Fitting an antibody Fv to a Roseateles DUF2845 protein

A site that mixes charged side chains, hydrophobic patches and exposed backbone poses a chemical problem: a binder must cover the greasy parts while satisfying the polar groups it strips of water. The DUF2845 domain-containing protein from Roseateles presented such a site. The structures and binding effects described here are model predictions, and experiments might show otherwise.

Target: MPPLFRSPMHARKPCLAALAFSALLLTPSAWAFRCNSFVIDAGMAKPEVLRKCGTPSLQEQRLDRRVIRLRVPAAPNSGLPPGSTVELERERQVLIEEWVYNFGPQQFMQQLVFEDGRLVSVKDLGYGS

Starting Fv, numbered sequentially along each chain: VH: QVQLQESGPGLVKPSQTLSLTCSFSGFSLSTSGIGVGWIRQPSGKGLEWLAHIFWNDLKNYNPSLKSRLTISKDTSKNQVSLKITSVTAADTAVYFCARTENQQLEFDSWGQGTLVTVSS VL: DIQMTQSTSSLSASVGDRVTITCRASQSILGSLNWYQQKPGKAVKLLIYWADDLQSGVPSRFSGSGSGTDYTLTISSLQQEDFATYFCQQGFNLPPTFGQGTKLEIK

The two are predicted to dock like this:
Amino acid sequence: MPPLFRSPMHARKPCLAALAFSALLLTPSAWAFRCNSFVIDAGMAKPEVLRKCGTPSLQEQRLDRRVIRLRVPAAPNSGLPPGSTVELERERQVLIEEWVYNFGPQQFMQQLVFEDGRLVSVKDLGYGS
Amino acid sequence: QVQLQESGPGLVKPSQTLSLTCSFSGFSLSTSGIGVGWIRQPSGKGLEWLAHIFWNDLKNYNPSLKSRLTISKDTSKNQVSLKITSVTAADTAVYFCARTENQQLEFDSWGQGTLVTVSS
Amino acid sequence: DIQMTQSTSSLSASVGDRVTITCRASQSILGSLNWYQQKPGKAVKLLIYWADDLQSGVPSRFSGSGSGTDYTLTISSLQQEDFATYFCQQGFNLPPTFGQGTKLEIK
């Protein structure tokens, strides 16, 4: 039975690639909150959150301009070799929606932020009213 | 089995405060997710939500009336009260109380309503 | 506030008819749409919640459908006791708001 599990393999360089993947998976789990016994996870769509959590106390929205870069085929008369690509910048509007849930004075309020209808963050806002 | 009953003064003079009580049975406001709301209906017109109180004392008011409304509960008596200050003829309506569950705004059980007339 | 519009204020139909009542929201309400029945002298009754879920104790001839901004209540075979006024209501945001009502008259 000894020393099966406390060998200094922690001091070894076990799977550098695994550590990198683990770091990518260790995003803050601030989104592990519940409504009516349902866990509310990142990526959840607005209708599902609405059904699980009920009507939010506040709903606001805005459009945010973002620039994305695309690789597209070069124009036929561009002077570039056949099959060439160029990078274009395009504006894309992203709908940002904020829902605030107030659960009364004994529980923290929650701010939920959606991008294009999908939940991207949940943040505690202190006690409600 | 769930029952709600509104009680009120019947007749109120302009500028006075209207006080309404919802007495209910078959459920408790101590149950997580439960709420009680007030809805009114002027004669021949549609329904207007006024206020809602949840088991955890969260209160929501219709913004158009918020300065005039106060909702409260007495969980031990199975009662919810609504006060409307500075009433006018526009407040003449049938007043309903209704239950919600699971923090939703689906009014799944209603009282039969009480008429309040505002008249000098 | 989200305005709920029932374009038909009164509708006449005979016993046995299929009846459809419509409701439009001024913006998408994500299926958070309830239907109520009101008869004179009686408590208001919830029929349908979440657009298409039948409330317990409501006859199966009642059904709901719709999405986004457009919703319908259907009575598949109208009965004498279905003579009433029907309201839609959104629960998507505060304040919850009701349609003006559609009075169903038997003729």

Phenylalanine in place of heavy Gln103, in CDR-H3, was predicted to leave binding about unchanged. The glutamine had grazed several target residues, including Asn36. The ring settled against Asn36, but the backbone of heavy Asn102 lost its hydrogen bond to that residue, perhaps an even trade. The starting design remained the baseline.

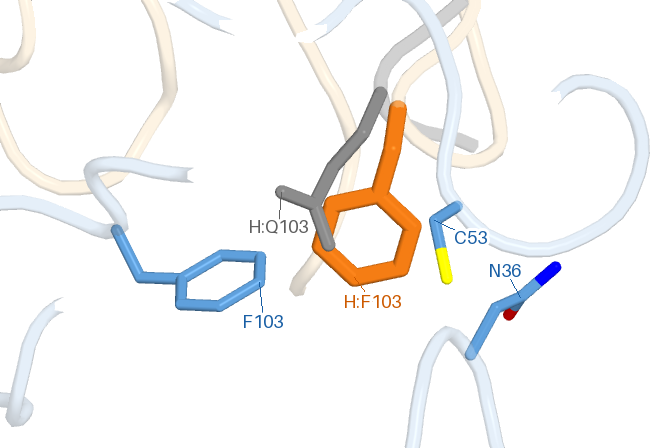
Phenylalanine (orange) in place of heavy Gln103 (gray), with target Asn36, Cys53 and Phe103 (blue). The close-ups each come from a single predicted structure, whose polar contacts are dashed; the discussion ignores those that don't recur across predictions.

Histidine in place of heavy Glu106, with aspartate in place of light Leu30, was predicted to impair binding. Glu106 had no steady contact, whereas Leu30, in CDR-L1, had rested against target Lys46, Pro47, Leu50 and Trp99. A carboxylate may have suited that largely hydrophobic surface poorly, though no reliable pose emerged.

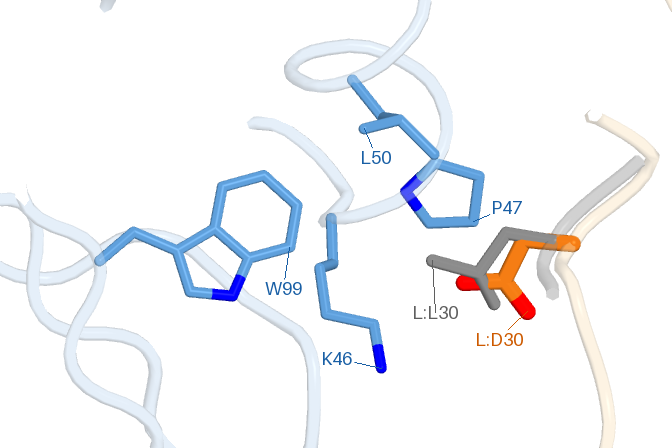
Aspartate in place of light Leu30, with target Lys46, Pro47, Leu50 and Trp99.

A variant with aspartate in place of light Trp50 and tyrosine in place of light Phe92 was predicted to bind far worse. Both original rings had covered target Leu50, with the tryptophan also meeting Arg51 and the phenylalanine Gln59. Lost aromatic packing was a plausible cause, but the pose was uncertain and neither replacement was tested alone.

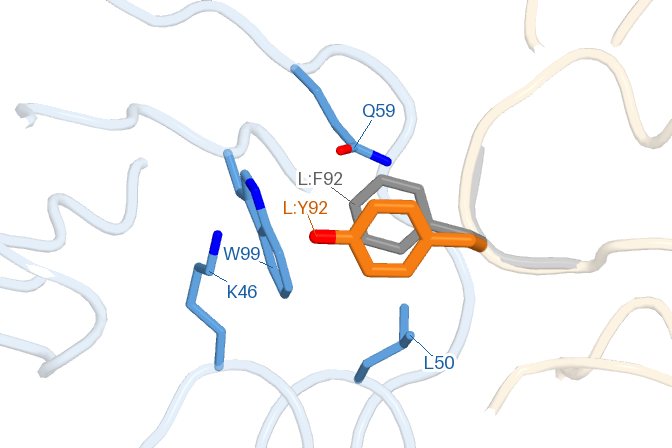
Tyrosine in place of light Phe92, overlaid on the baseline pose, with target Leu50, Gln59 and Trp99.

Tryptophan in place of light Ser32, in CDR-L1, was predicted to be very harmful. The serine had only brushed target Leu50, and the variant could not be placed reliably. There was probably too little room for an indole.

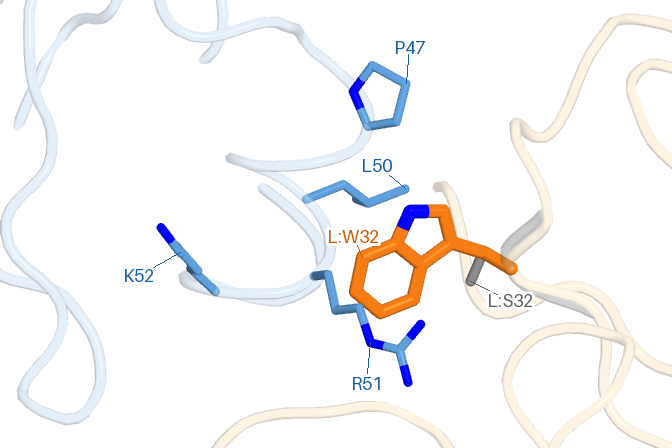
Tryptophan in place of light Ser32, overlaid on the baseline pose, with target Leu50 and Arg51.

With asparagine in place of heavy Leu58 and arginine in place of light Asn93, the modelled interface improved. In CDR-H2, the new amide kept leucine's packing against target Asn102 and added a hydrogen bond to its backbone. In CDR-L3, the longer arginine turned a glancing contact with target Gln59 into packing and a hydrogen bond. Heavy Asn56 also gained packing against target Phe103. Either replacement could have helped, and both entered the baseline.

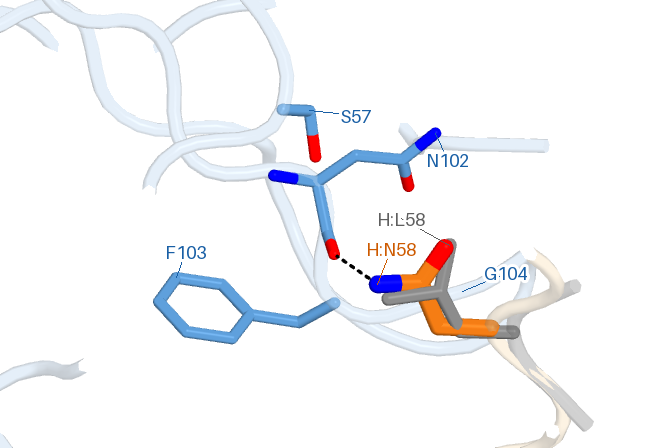
Asparagine in place of heavy Leu58, with target Asn102 and Phe103.

Restoring heavy Leu58 and light Asn93, with asparagine in place of heavy Gln103, was predicted to diminish binding. The bond to target Asn102 disappeared, as did light residue 93's packing against target Gln59, although that pair still hydrogen-bonded. Heavy residue 103 traded contacts with target Asn36 and Phe103 for a bond to the Cys53 backbone. The reversions may have explained the decline.

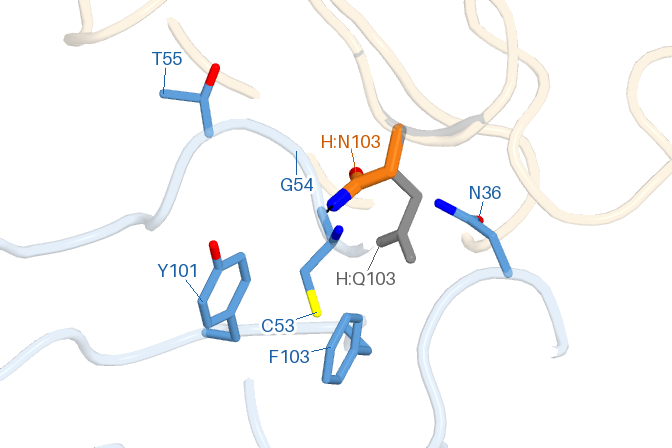
Asparagine in place of heavy Gln103, with target Asn36, Cys53 and Phe103.

Isoleucine in place of heavy Gln104, in CDR-H3, was predicted to impair binding severely. The glutamine had hydrogen-bonded to the backbone of target Arg51, which a hydrocarbon side chain cannot do. No dependable pose remained, suggesting that this bond was an anchor.

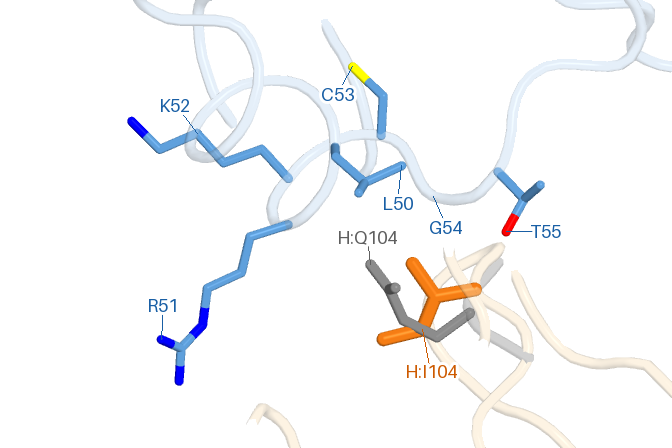
Isoleucine in place of heavy Gln104, overlaid on the baseline pose, with target Leu50 through Thr55.

Leucine in place of heavy Gln104, with asparagine in place of light Leu94, was also predicted to be very harmful. Leu94 had only skimmed target Thr55, Pro56 and Ser57. The pose was again unresolved, and losing the glutamine's hydrogen bond was the likelier cause.

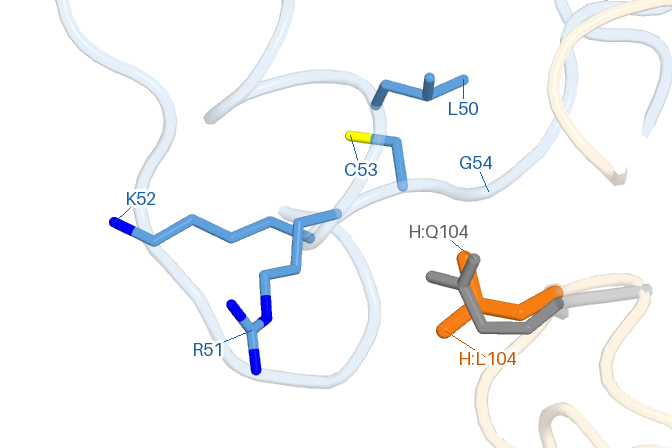
Leucine in place of heavy Gln104, overlaid on the baseline pose, with target Leu50 through Gly54.

Tyrosine in place of light Leu94, in CDR-L3, was predicted to boost binding. It lay against target Thr55 and Pro56, which leucine had scarcely reached. Aromatic rings often pair well with proline, and the broader side chain probably filled spare space. Tyr94 joined the baseline.

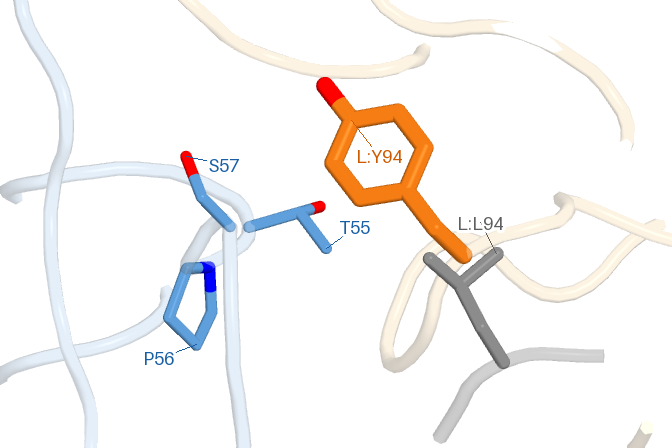
Tyrosine in place of light Leu94, with target Thr55, Pro56 and Ser57.

With methionine in place of light Leu30 and threonine in place of light Arg93, the modelled interface deteriorated. Methionine retained packing against target Lys46 and Pro47 but not Leu50 or Trp99, and the short threonine hardly reached target Gln59. Light Phe92 also lost packing against target Gln59 and Trp99, suggesting a looser light-chain fit.

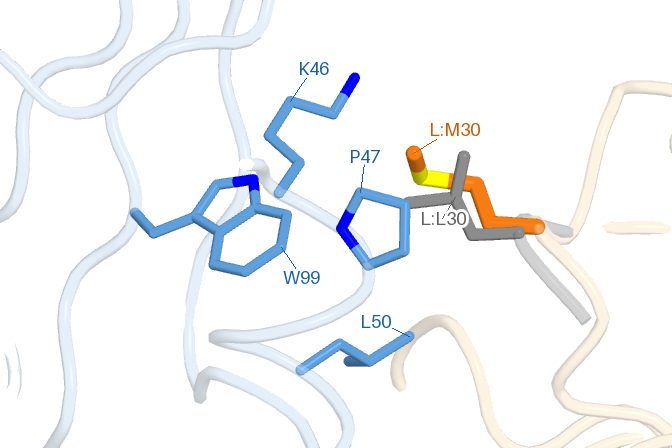
Methionine in place of light Leu30, with target Lys46, Pro47, Leu50 and Trp99.

Threonine in place of light Ser32, with tyrosine in place of light Asp53, was predicted to diminish binding sharply. The aspartate, in CDR-L2, had formed a salt bridge with target Arg51, and threonine added a branch beside target Leu50. Without a trustworthy pose, lost charge pairing could not be distinguished from crowding.

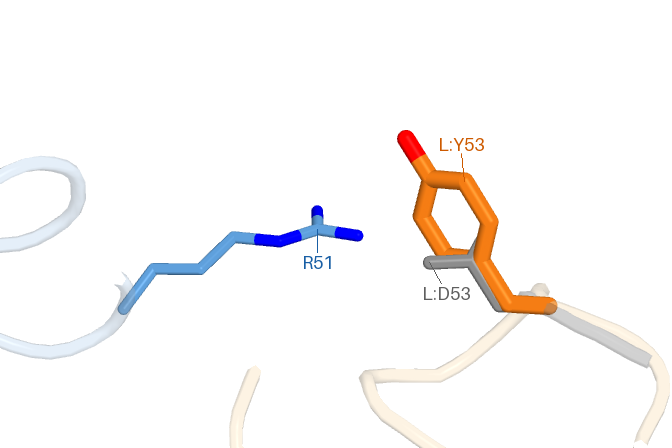
Tyrosine in place of light Asp53, overlaid on the baseline pose, with target Arg51.

Asparagine in place of heavy Gln103, with threonine in place of light Gly91, was predicted to improve binding. The shorter amide left target Phe103 to pack against and hydrogen-bond with Asn36. Threonine preserved glycine's backbone bond to target Thr55, while light Leu30 and Phe92 shed some packing. The same asparagine had appeared in a poorer variant, so its value may have depended on context. Both replacements were carried forward.

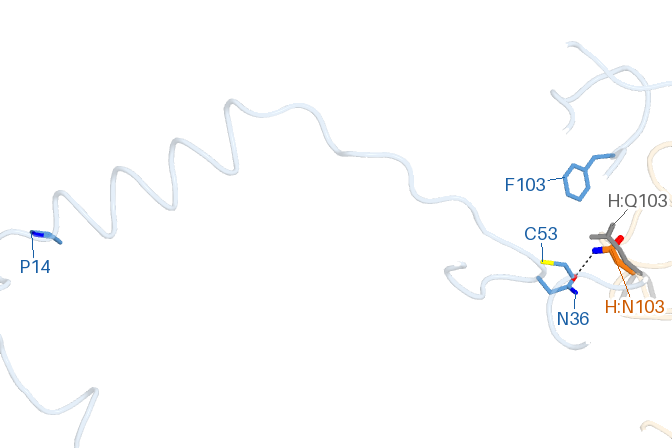
Asparagine in place of heavy Gln103, with target Pro14, Asn36, Cys53 and Phe103.

A variant with glutamine in place of heavy Asn102, aspartate in place of light Gly31 and valine in place of light Ser32 was predicted to bind far worse. Heavy residue 102 lost its backbone bond to target Asn36. Light Leu30 lost packing against target Pro47 and Leu50, and light Phe92 against Trp99, although light Arg93 gained a bond to target Gln59. The aspartate made no steady contact. Valine, like serine, only grazed target Leu50, but its bulk may have shifted CDR-L1.

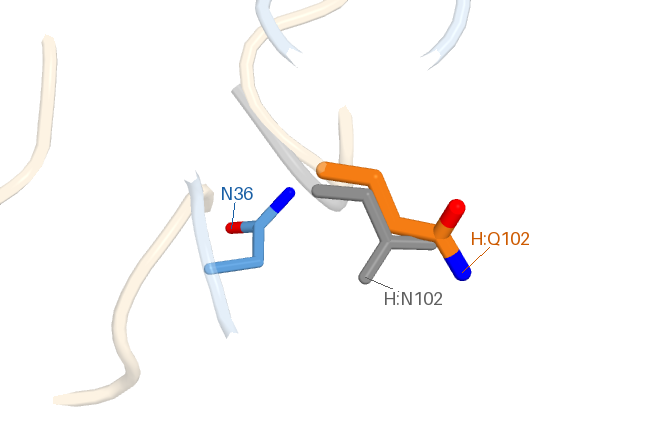
Glutamine in place of heavy Asn102, with target Asn36.

With lysine in place of heavy Asp57, phenylalanine in place of heavy Asn103 and asparagine in place of light framework Tyr49, the modelled interface deteriorated greatly. The Fv adopted a different pose. Heavy residue 103 abandoned target Asn36 for Ser78, Leu80 and Val86, light Asn49 bonded to target Arg90, and the lysine lost aspartate's faint contacts with target Pro105 and Ser129. The new contacts apparently did not compensate for the old.

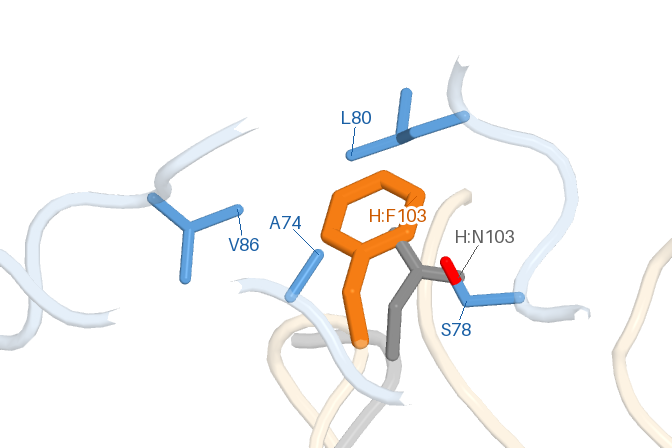
Phenylalanine in place of heavy Asn103, with the baseline overlaid on the new pose beside target Ser78, Leu80 and Val86.

Arginine in place of heavy Glu106, aspartate in place of light Gly31 and glutamate in place of light Asp53 were together predicted to be helpful. Heavy residue 106 still had no steady contact, light Asp31 merely brushed target Arg51, and light residue 53 lost its salt bridge to that arginine. The contacts did not explain the gain. All three replacements were kept.

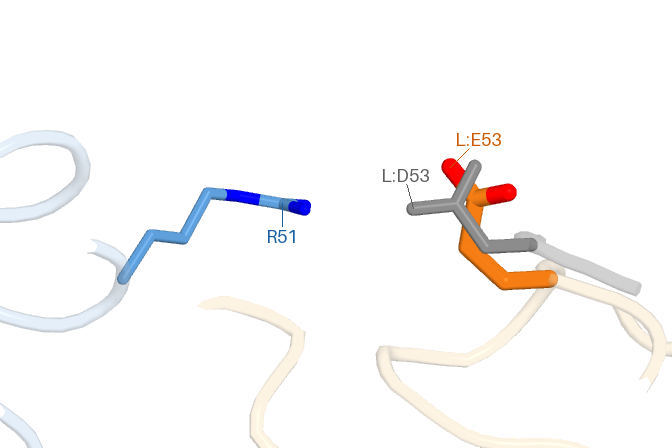
Glutamate in place of light Asp53, with target Arg51.

That variant was the best overall, with a confidently modelled interface, and was predicted to bind far better than the start. It carried heavy Asn58, Asn103 and Arg106, and light Asp31, Glu53, Thr91, Arg93 and Tyr94.

Final Fv: VH: QVQLQESGPGLVKPSQTLSLTCSFSGFSLSTSGIGVGWIRQPSGKGLEWLAHIFWNDNKNYNPSLKSRLTISKDTSKNQVSLKITSVTAADTAVYFCARTENNQLRFDSWGQGTLVTVSS VL: DIQMTQSTSSLSASVGDRVTITCRASQSILDSLNWYQQKPGKAVKLLIYWADELQSGVPSRFSGSGSGTDYTLTISSLQQEDFATYFCQQTFRYPPTFGQGTKLEIK

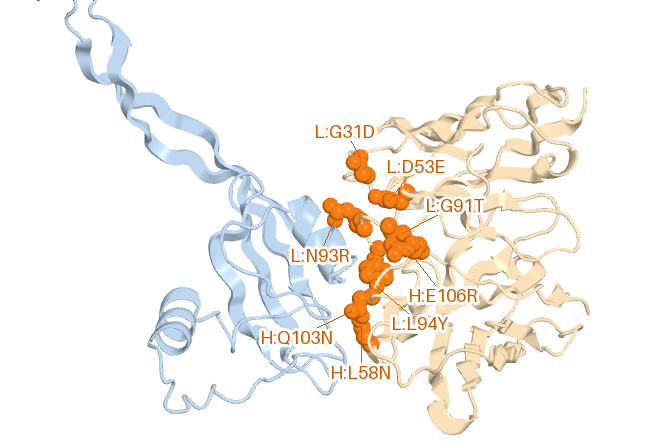
The final complex, with the target pale blue, the binder pale orange and side chains that differ from the start as orange spheres.

On the heavy chain, the predictions favored amide side chains: Asn56, Asn58 and Gln104 bonding to the target backbone at Phe103, Asn102 and Arg51, respectively, and Asn103 bonding to target Asn36. On the light chain, they favored hydrophobic Leu30, Trp50 and Phe92 around target Leu50, a long Arg93 along target Gln59, and an aromatic Tyr94 over target Thr55 and Pro56, supported by backbone bonds from light residues 91 and 92. The salt bridge to target Arg51 appeared dispensable. The predictions argued against hydrophobic replacements for heavy Gln104, against enlarging light Ser32 and, from combined replacements only, against disturbing the cluster around target Leu50.